# Shaping a minibinder for a STAS/SEC14 domain-containing protein

The starting design is a helical minibinder of 65 residues, set against a STAS/SEC14 domain-containing protein from Bacillota.

Target sequence: MIIKDSKGSYELKVDAARGIVYETFNGFLNMESMHNDYVNKVFPLIKGKKWTKCSDLRNYKTTTLNDGDTHLEWCTKNGMVPGAIIVASAIVKMQMNRLGKTSNSDPVAFDNLEEADAWLKSQGF

Starting design: MSDEEIVKTFKELFEEDPFIAQFSLALSVRKFKEKRKFYLKIAELHKDVEGGEEFLKKLREYIKR

Backbone model:
Amino acid sequence: MIIKDSKGSYELKVDAARGIVYETFNGFLNMESMHNDYVNKVFPLIKGKKWTKCSDLRNYKTTTLNDGDTHLEWCTKNGMVPGAIIVASAIVKMQMNRLGKTSNSDPVAFDNLEEADAWLKSQGF
Amino acid sequence: MSDEEIVKTFKELFEEDPFIAQFSLALSVRKFKEKRKFYLKIAELHKDVEGGEEFLKKLREYIKR
């Protein structure tokens, strides 16, 4: 299932069989709209499963704390485990992975979808 | 990672992509409740980047809750 924001700030592709939600972001995210789509459209497809995200952040320009905290808390409470993020540069990839190295609670950074998806497969998705 | 290494790593992230740096700071603040003042200082050091003042305002609100 593919869910698109009417303003183009996000696209969600749900692979219910694998338990992966592929997120693509562009510009400033409408977090309230995305969270409503998760509650009403995504969660019915993945309910009762362990699931994760693969998030393409290469065009991401949003400050995430208020709405993002509520959304991520909801996700974790409802079966999400840390997944993958796709970033634009090897420097960003390396530095984010250095920060996450001491914890399994951070997503793992990649600079392309193919490697992110292969890693998720290796993690049981 | 030492605190000095963390500060340097965020400096490099902010130079590359301020929104990804802010995303990563938000992860750290959620994860390390005992170090929120430290990560707040990092956000203050970078308040002049794109989105930085709004992020700092939201981070202060989040920490007070």

Binder helix 1 lies along the target helix spanning Ile91 to Leu99. Helix 2 covers the target's hydrophobic Leu57, Tyr60 and Met96 and reaches its Asp69 and Asp106, while helix 4 follows the target loop around Leu65.

All structures and binding changes here come from a model's assessment of each variant, not from measurement. Each step mutates the parent sequence, meaning the best binder so far.

## 1. Glu12 to Phe, Lys31 to Tyr

Glu12 hydrogen-bonds to target Gln95, and Lys31 forms a salt bridge with target Asp106. What happens when both become aromatic?

Prediction: Binding is far weaker, and the model cannot place the binder reliably. Losing the charged side chains may explain this, as may the added bulk.

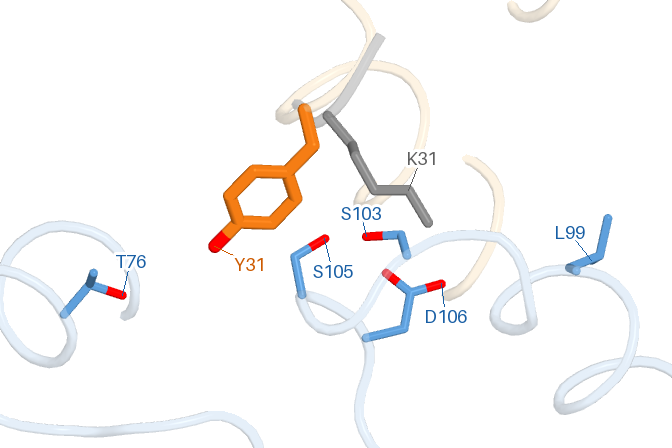
Lys31 to Tyr, overlaid on the parent pose near target Asp106, with the old side chain gray, the new one orange and target residues blue. Only one of the repeated predictions is pictured each time, with dashes for its possible hydrogen bonds; the text goes by what most predictions agree on, which may be fewer bonds.

## 2. Thr9 to Ile, Gln22 to His, Leu56 to Val, Lys58 to Ala

Thr9 touches target Gln95 and Leu99, Gln22 grazes target Thr63, Lys58 meets target Leu65, and Leu56 has no lasting contact. How does this set fare?

Prediction: Binding is stronger, and this becomes the parent sequence. Ile9 adds target Arg98 to its contacts, Ala58 largely releases the target loop, and binder Glu16 gains a hydrogen bond to target Ser89. Better nonpolar packing at position 9 is plausible, though no mutation is tested alone.

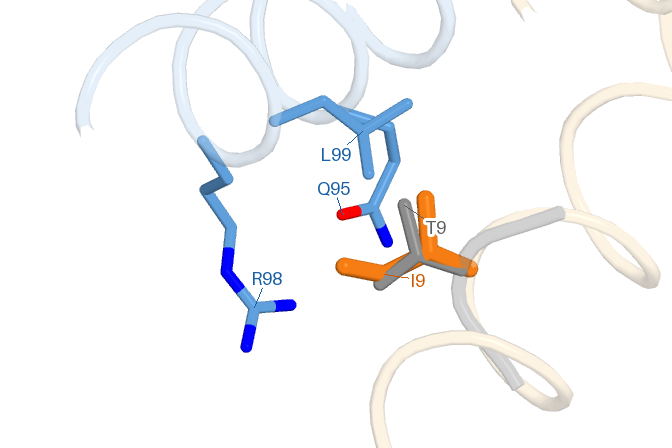
Thr9 to Ile beside target Gln95, Arg98 and Leu99.

## 3. Leu13 to Phe, Phe19 to Arg, Ile20 to Trp, Arg65 to Val

Leu13 and Ile20 share target Val92, Phe19 touches target Lys61, and Arg65 hydrogen-bonds to target Asn66. What does replacing them do?

Prediction: Binding weakens. Phe13 reaches further and Arg19 bonds to the backbone of target Tyr60, but Trp20 loses target Met96 and Val65 holds nothing. Tryptophan may fit this patch less well than isoleucine.

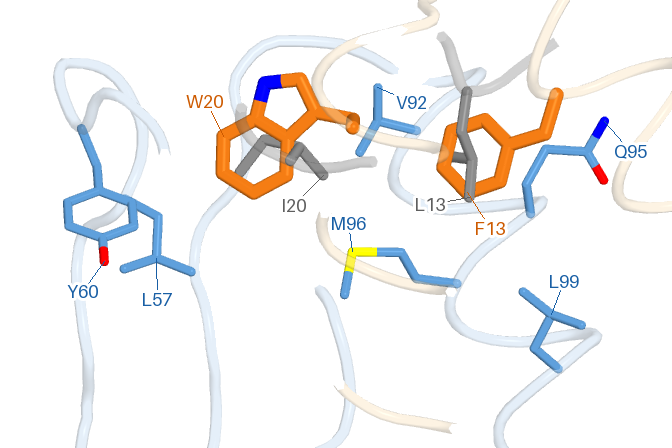
Leu13 to Phe and Ile20 to Trp around target Val92 and Met96.

## 4. Arg30 to Leu, Lys31 to Leu

Arg30 pairs with target Asp69 and hydrogen-bonds to the target loop's backbone, while Lys31 pairs with target Asp106. How do leucines compare?

Prediction: Binding is much weaker, with no dependable placement. Leucine cannot form salt bridges, so both aspartates probably lose their partners.

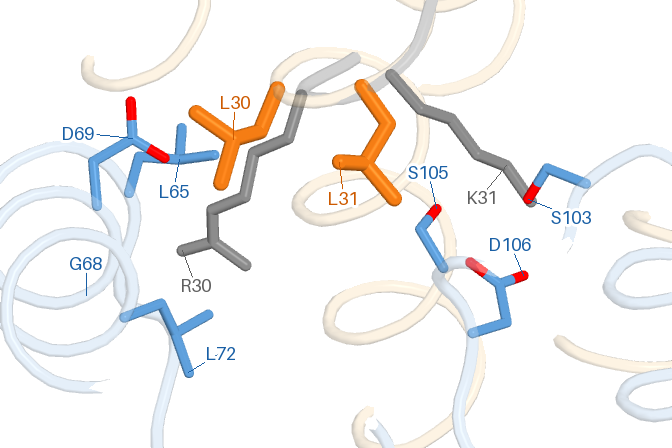
Arg30 to Leu and Lys31 to Leu, overlaid on the parent pose near target Asp69 and Asp106.

## 5. Ile9 to Asn, Phe55 to Tyr

Ile9 rests against target Gln95, Arg98 and Leu99, and Phe55 against target Leu65. What follows from making both more polar?

Prediction: The variant binds more weakly. Tyr55 adds target Thr63, but Asn9 loses target Arg98, hinting that this surface prefers a nonpolar neighbor.

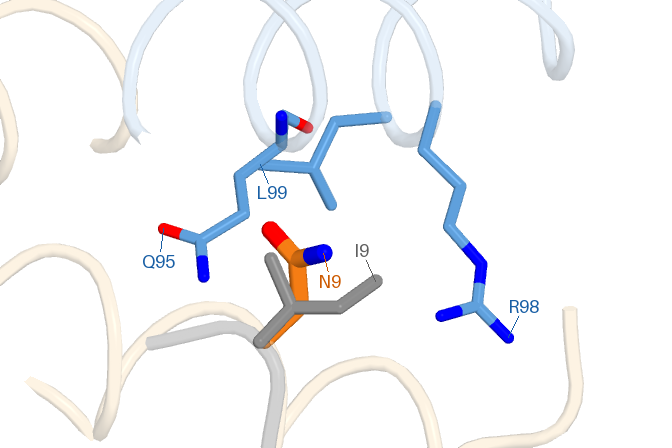
Ile9 to Asn beside target Gln95, Arg98 and Leu99.

## 6. Lys8 to Gln, Val29 to Ala

Lys8 has no consistent target partner, and Val29 only brushes target Leu65. Does binding shift?

Prediction: Binding is essentially unchanged, and the parent sequence stays. Neither new residue engages the target, suggesting that both positions are peripheral.

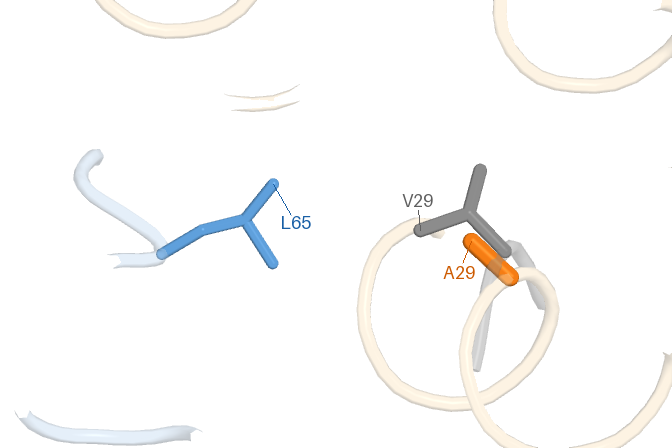
Val29 to Ala near target Leu65.

## 7. Leu13 to Phe, Arg30 to Leu

Leu13 contacts target Val92 and Gln95, and Arg30 links target Asp69 with the loop backbone. What does this pairing do?

Prediction: Binding is far weaker. Phe13 adds target Met96 and Leu99, while Leu30 touches target Asp69, Leu72 and Glu73 without any polar bond. Arginine's loss is the likelier cause, echoing step 4, although Phe13 also appears in step 3.

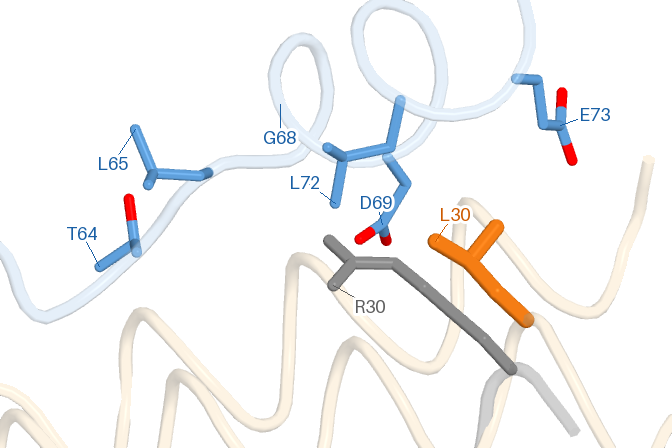
Arg30 to Leu near target Asp69, Leu72 and Glu73.

## 8. Ala26 to Ile, Tyr62 to Gly

Ala26 skims target Leu65, which Tyr62 covers while hydrogen-bonding to target Asp69. What if one grows and the other shrinks?

Prediction: Binding weakens sharply, and the binder's position becomes uncertain. Glycine removes tyrosine's ring and hydroxyl and may loosen helix 4; Ile26 could also crowd the target loop.

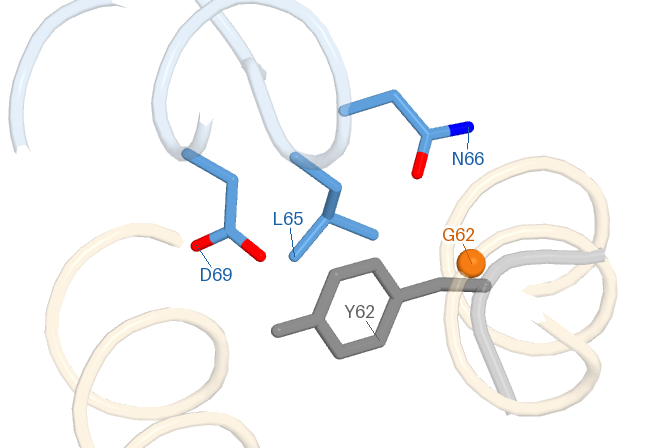
Tyr62 to Gly, overlaid on the parent pose near target Leu65 and Asp69.

## 9. Ile9 to His, Phe23 to Trp

Ile9 lies on the target helix, and Phe23 sits among target Leu57, Tyr60 and Met96. How are the new rings received?

Prediction: Binding is much weaker, with no trustworthy pose to inspect. Tryptophan may be too large for its site, or histidine too polar for its own.

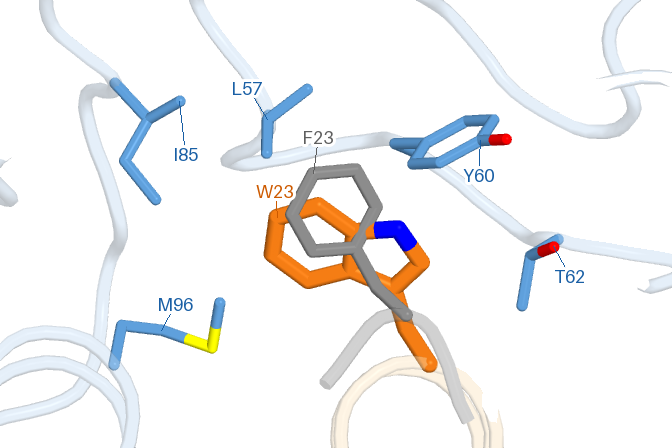
Phe23 to Trp among target Leu57, Tyr60 and Met96.

## 10. Glu12 to Gln, Phe55 to Asp, Ala58 to Ile, Leu59 to Pro

Glu12 bonds to target Gln95, while Phe55, Leu59 and, marginally, Ala58 meet target Leu65. What is the combined effect?

Prediction: Binding is weaker. Gln12 keeps the hydrogen bond and adds target Ile91, but the mutated helix 4 positions all disengage. Aspartate is a poor partner for leucine, and proline probably distorts the helix.

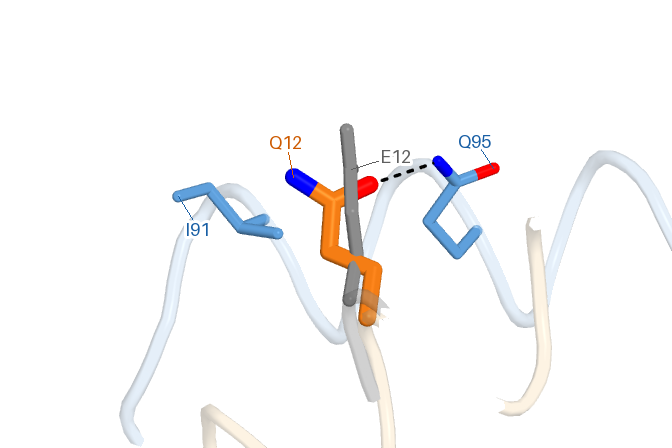
Glu12 to Gln beside target Ile91 and Gln95.

## 11. Phe10 to Tyr, Ser24 to Ala

Phe10 touches target Leu99, and Ser24 just reaches target Met96 and Leu99. What if one gains a hydroxyl and the other loses one?

Prediction: Binding strengthens, and both mutations join the parent sequence. Tyr10 keeps its contact, Ala24 settles against target Met96, and binder Phe23 reaches target Ile85. Alanine likely suits both the helix and its nonpolar surroundings, though Tyr10 may contribute.

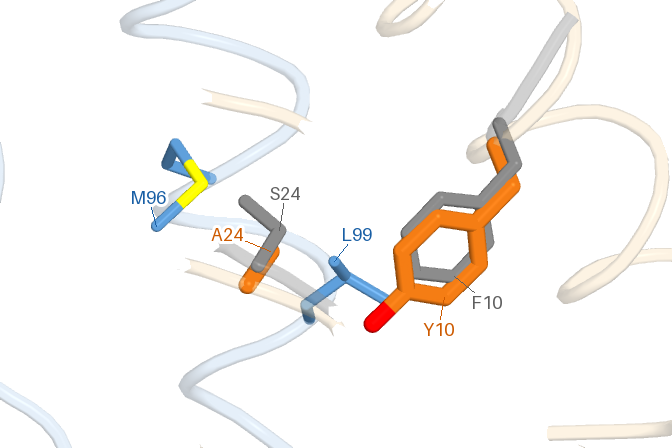
Ser24 to Ala and Phe10 to Tyr beside target Met96 and Leu99.

## 12. Glu16 to Gln, Ala58 to Ser

Glu16 bonds to target Ser89 and lies against target Ile91 and Val92, while Ala58 grazes target Leu65. How do these small changes play out?

Prediction: Binding is stronger, giving a new parent sequence. Gln16 keeps the packing without the hydrogen bond. Ser58 bonds to the backbone of target Leu65, and binder Glu54 engages target Thr63 and Thr64. A closer hold on the loop, less charge beside hydrophobic residues, or both could be responsible.

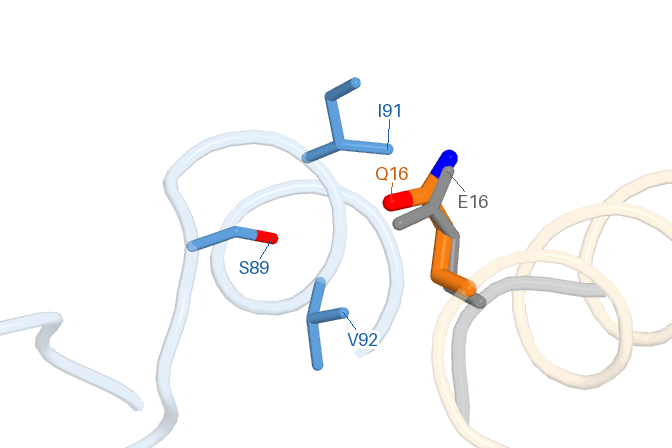
Glu16 to Gln near target Ser89, Ile91 and Val92.

## 13. Tyr10 to Met, Ser58 to Tyr

Tyr10 contacts target Leu99, and Ser58 bonds to the target loop's backbone. What comes of replacing both?

Prediction: Weaker binding results. Met10 scarcely reaches target Leu99, and Tyr58 touches target Thr64 and Asn66 but lacks the backbone bond. Binder Arg30 loses its backbone bond too, so the ring may disturb the loop's fit.

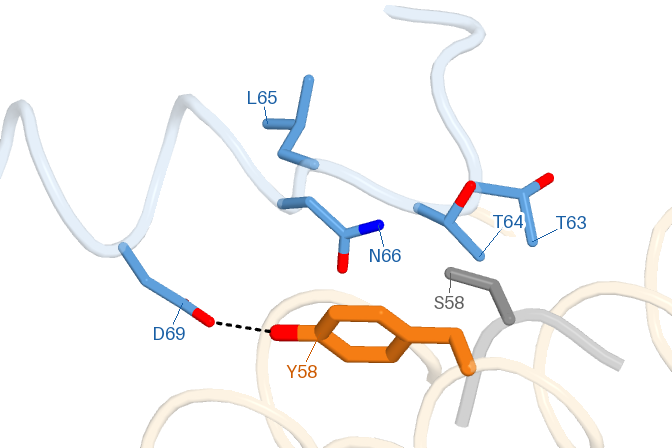
Ser58 to Tyr beside target Thr64, Leu65 and Asn66.

## 14. Ile9 to Gln, Glu12 to Phe

Ile9 and Glu12 both touch target Gln95, the latter with a hydrogen bond. What if their polar and nonpolar roles swap?

Prediction: Binding is far weaker. Gln9 loses target Gln95, Phe12 touches it without bonding, and binder Leu13 loses target Val92 and Gln95. Helix 1 appears less well seated.

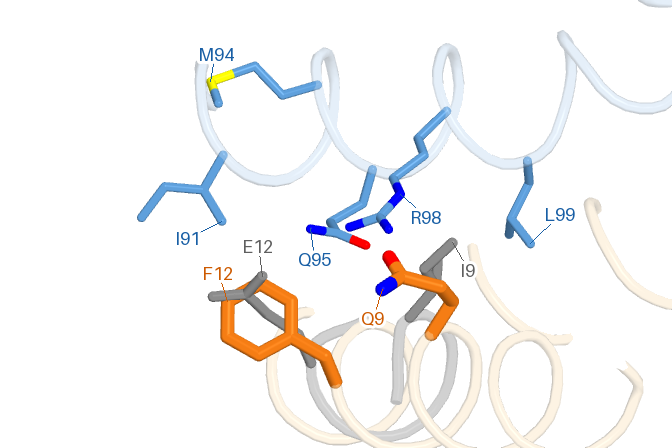
Ile9 to Gln and Glu12 to Phe along target Ile91, Gln95 and Arg98.

## 15. Leu27 to Pro, Arg30 to Met, Lys31 to Gly, Phe55 to Leu

Leu27 meets target Pro107, Arg30 and Lys31 pair with the target aspartates, and Phe55 lies against target Thr63 and Leu65. How does the interface respond?

Prediction: Binding weakens greatly, and no reliable arrangement emerges. Neither salt bridge can form, and proline and glycine probably destabilize helix 2.

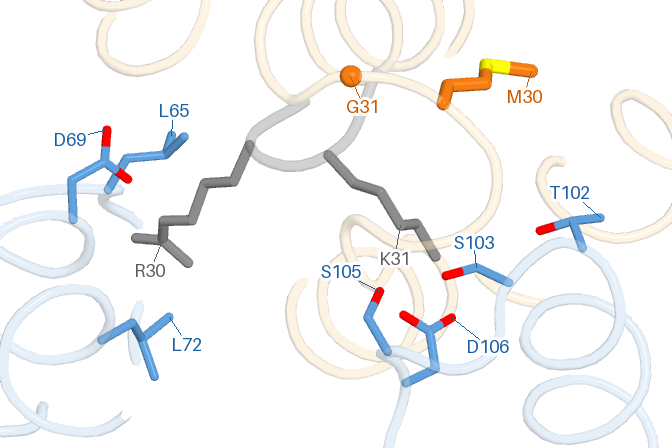
Arg30 to Met and Lys31 to Gly, overlaid on the parent pose near target Asp69 and Asp106.

## 16. Ile9 to Thr, Gln16 to Glu

Ile9 touches target Gln95, Arg98 and Leu99, and Gln16 touches target Ile91 and Val92. What happens when the starting residues return?

Prediction: Binding is much weaker. Glu16 keeps the same partners, but Thr9 loses target Arg98, and binder Glu5 loses its salt bridge to that arginine. At least one of Ile9 and Gln16 evidently matters, although the contacts hardly explain so large a drop.

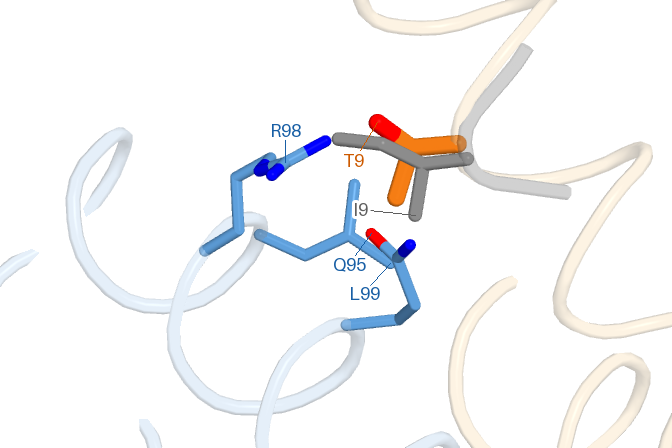
Ile9 to Thr beside target Gln95, Arg98 and Leu99.

## What this target wants

The best design comes from step 12, with predicted binding far stronger than at the start and a confidently modelled interface. Its new residues are Ile9, Tyr10, Gln16, His22, Ala24, Val56 and Ser58.

Final design: MSDEEIVKIYKELFEQDPFIAHFALALSVRKFKEKRKFYLKIAELHKDVEGGEEFVKSLREYIKR

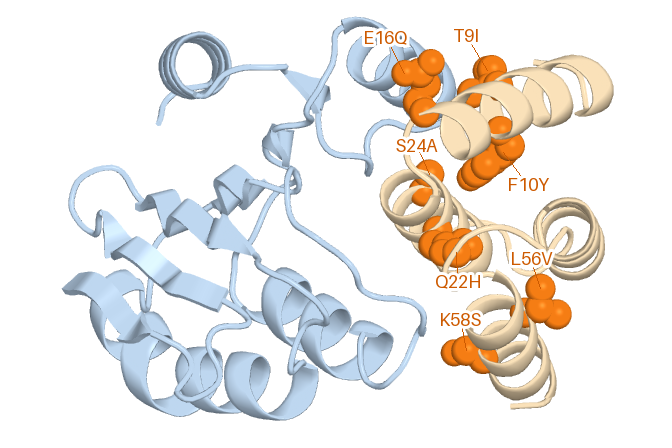
The final complex, with the target pale blue, the binder pale orange and side chains changed from the start as orange spheres.

On binder helix 1, the predictions favor nonpolar Ile9 and Leu13, an aromatic residue at 10, a hydrogen-bond partner for target Gln95 at 12, and neutral Gln16. On helix 2, they favor Ile20, Phe23 and small Ala24 around target Met96, with positive Arg30 and Lys31 facing target Asp69 and Asp106. On helix 4, they favor hydrophobic Phe55, Leu59 and Tyr62 around target Leu65, with small, polar Ser58 bonding to its backbone.

Because the mutations come in groups, these preferences are inferences. The predictions argue against removing the helix 2 salt bridges, placing tryptophan at binder position 20 or 23, making position 9 polar or 12 aromatic, and putting proline or glycine into the contacting helices.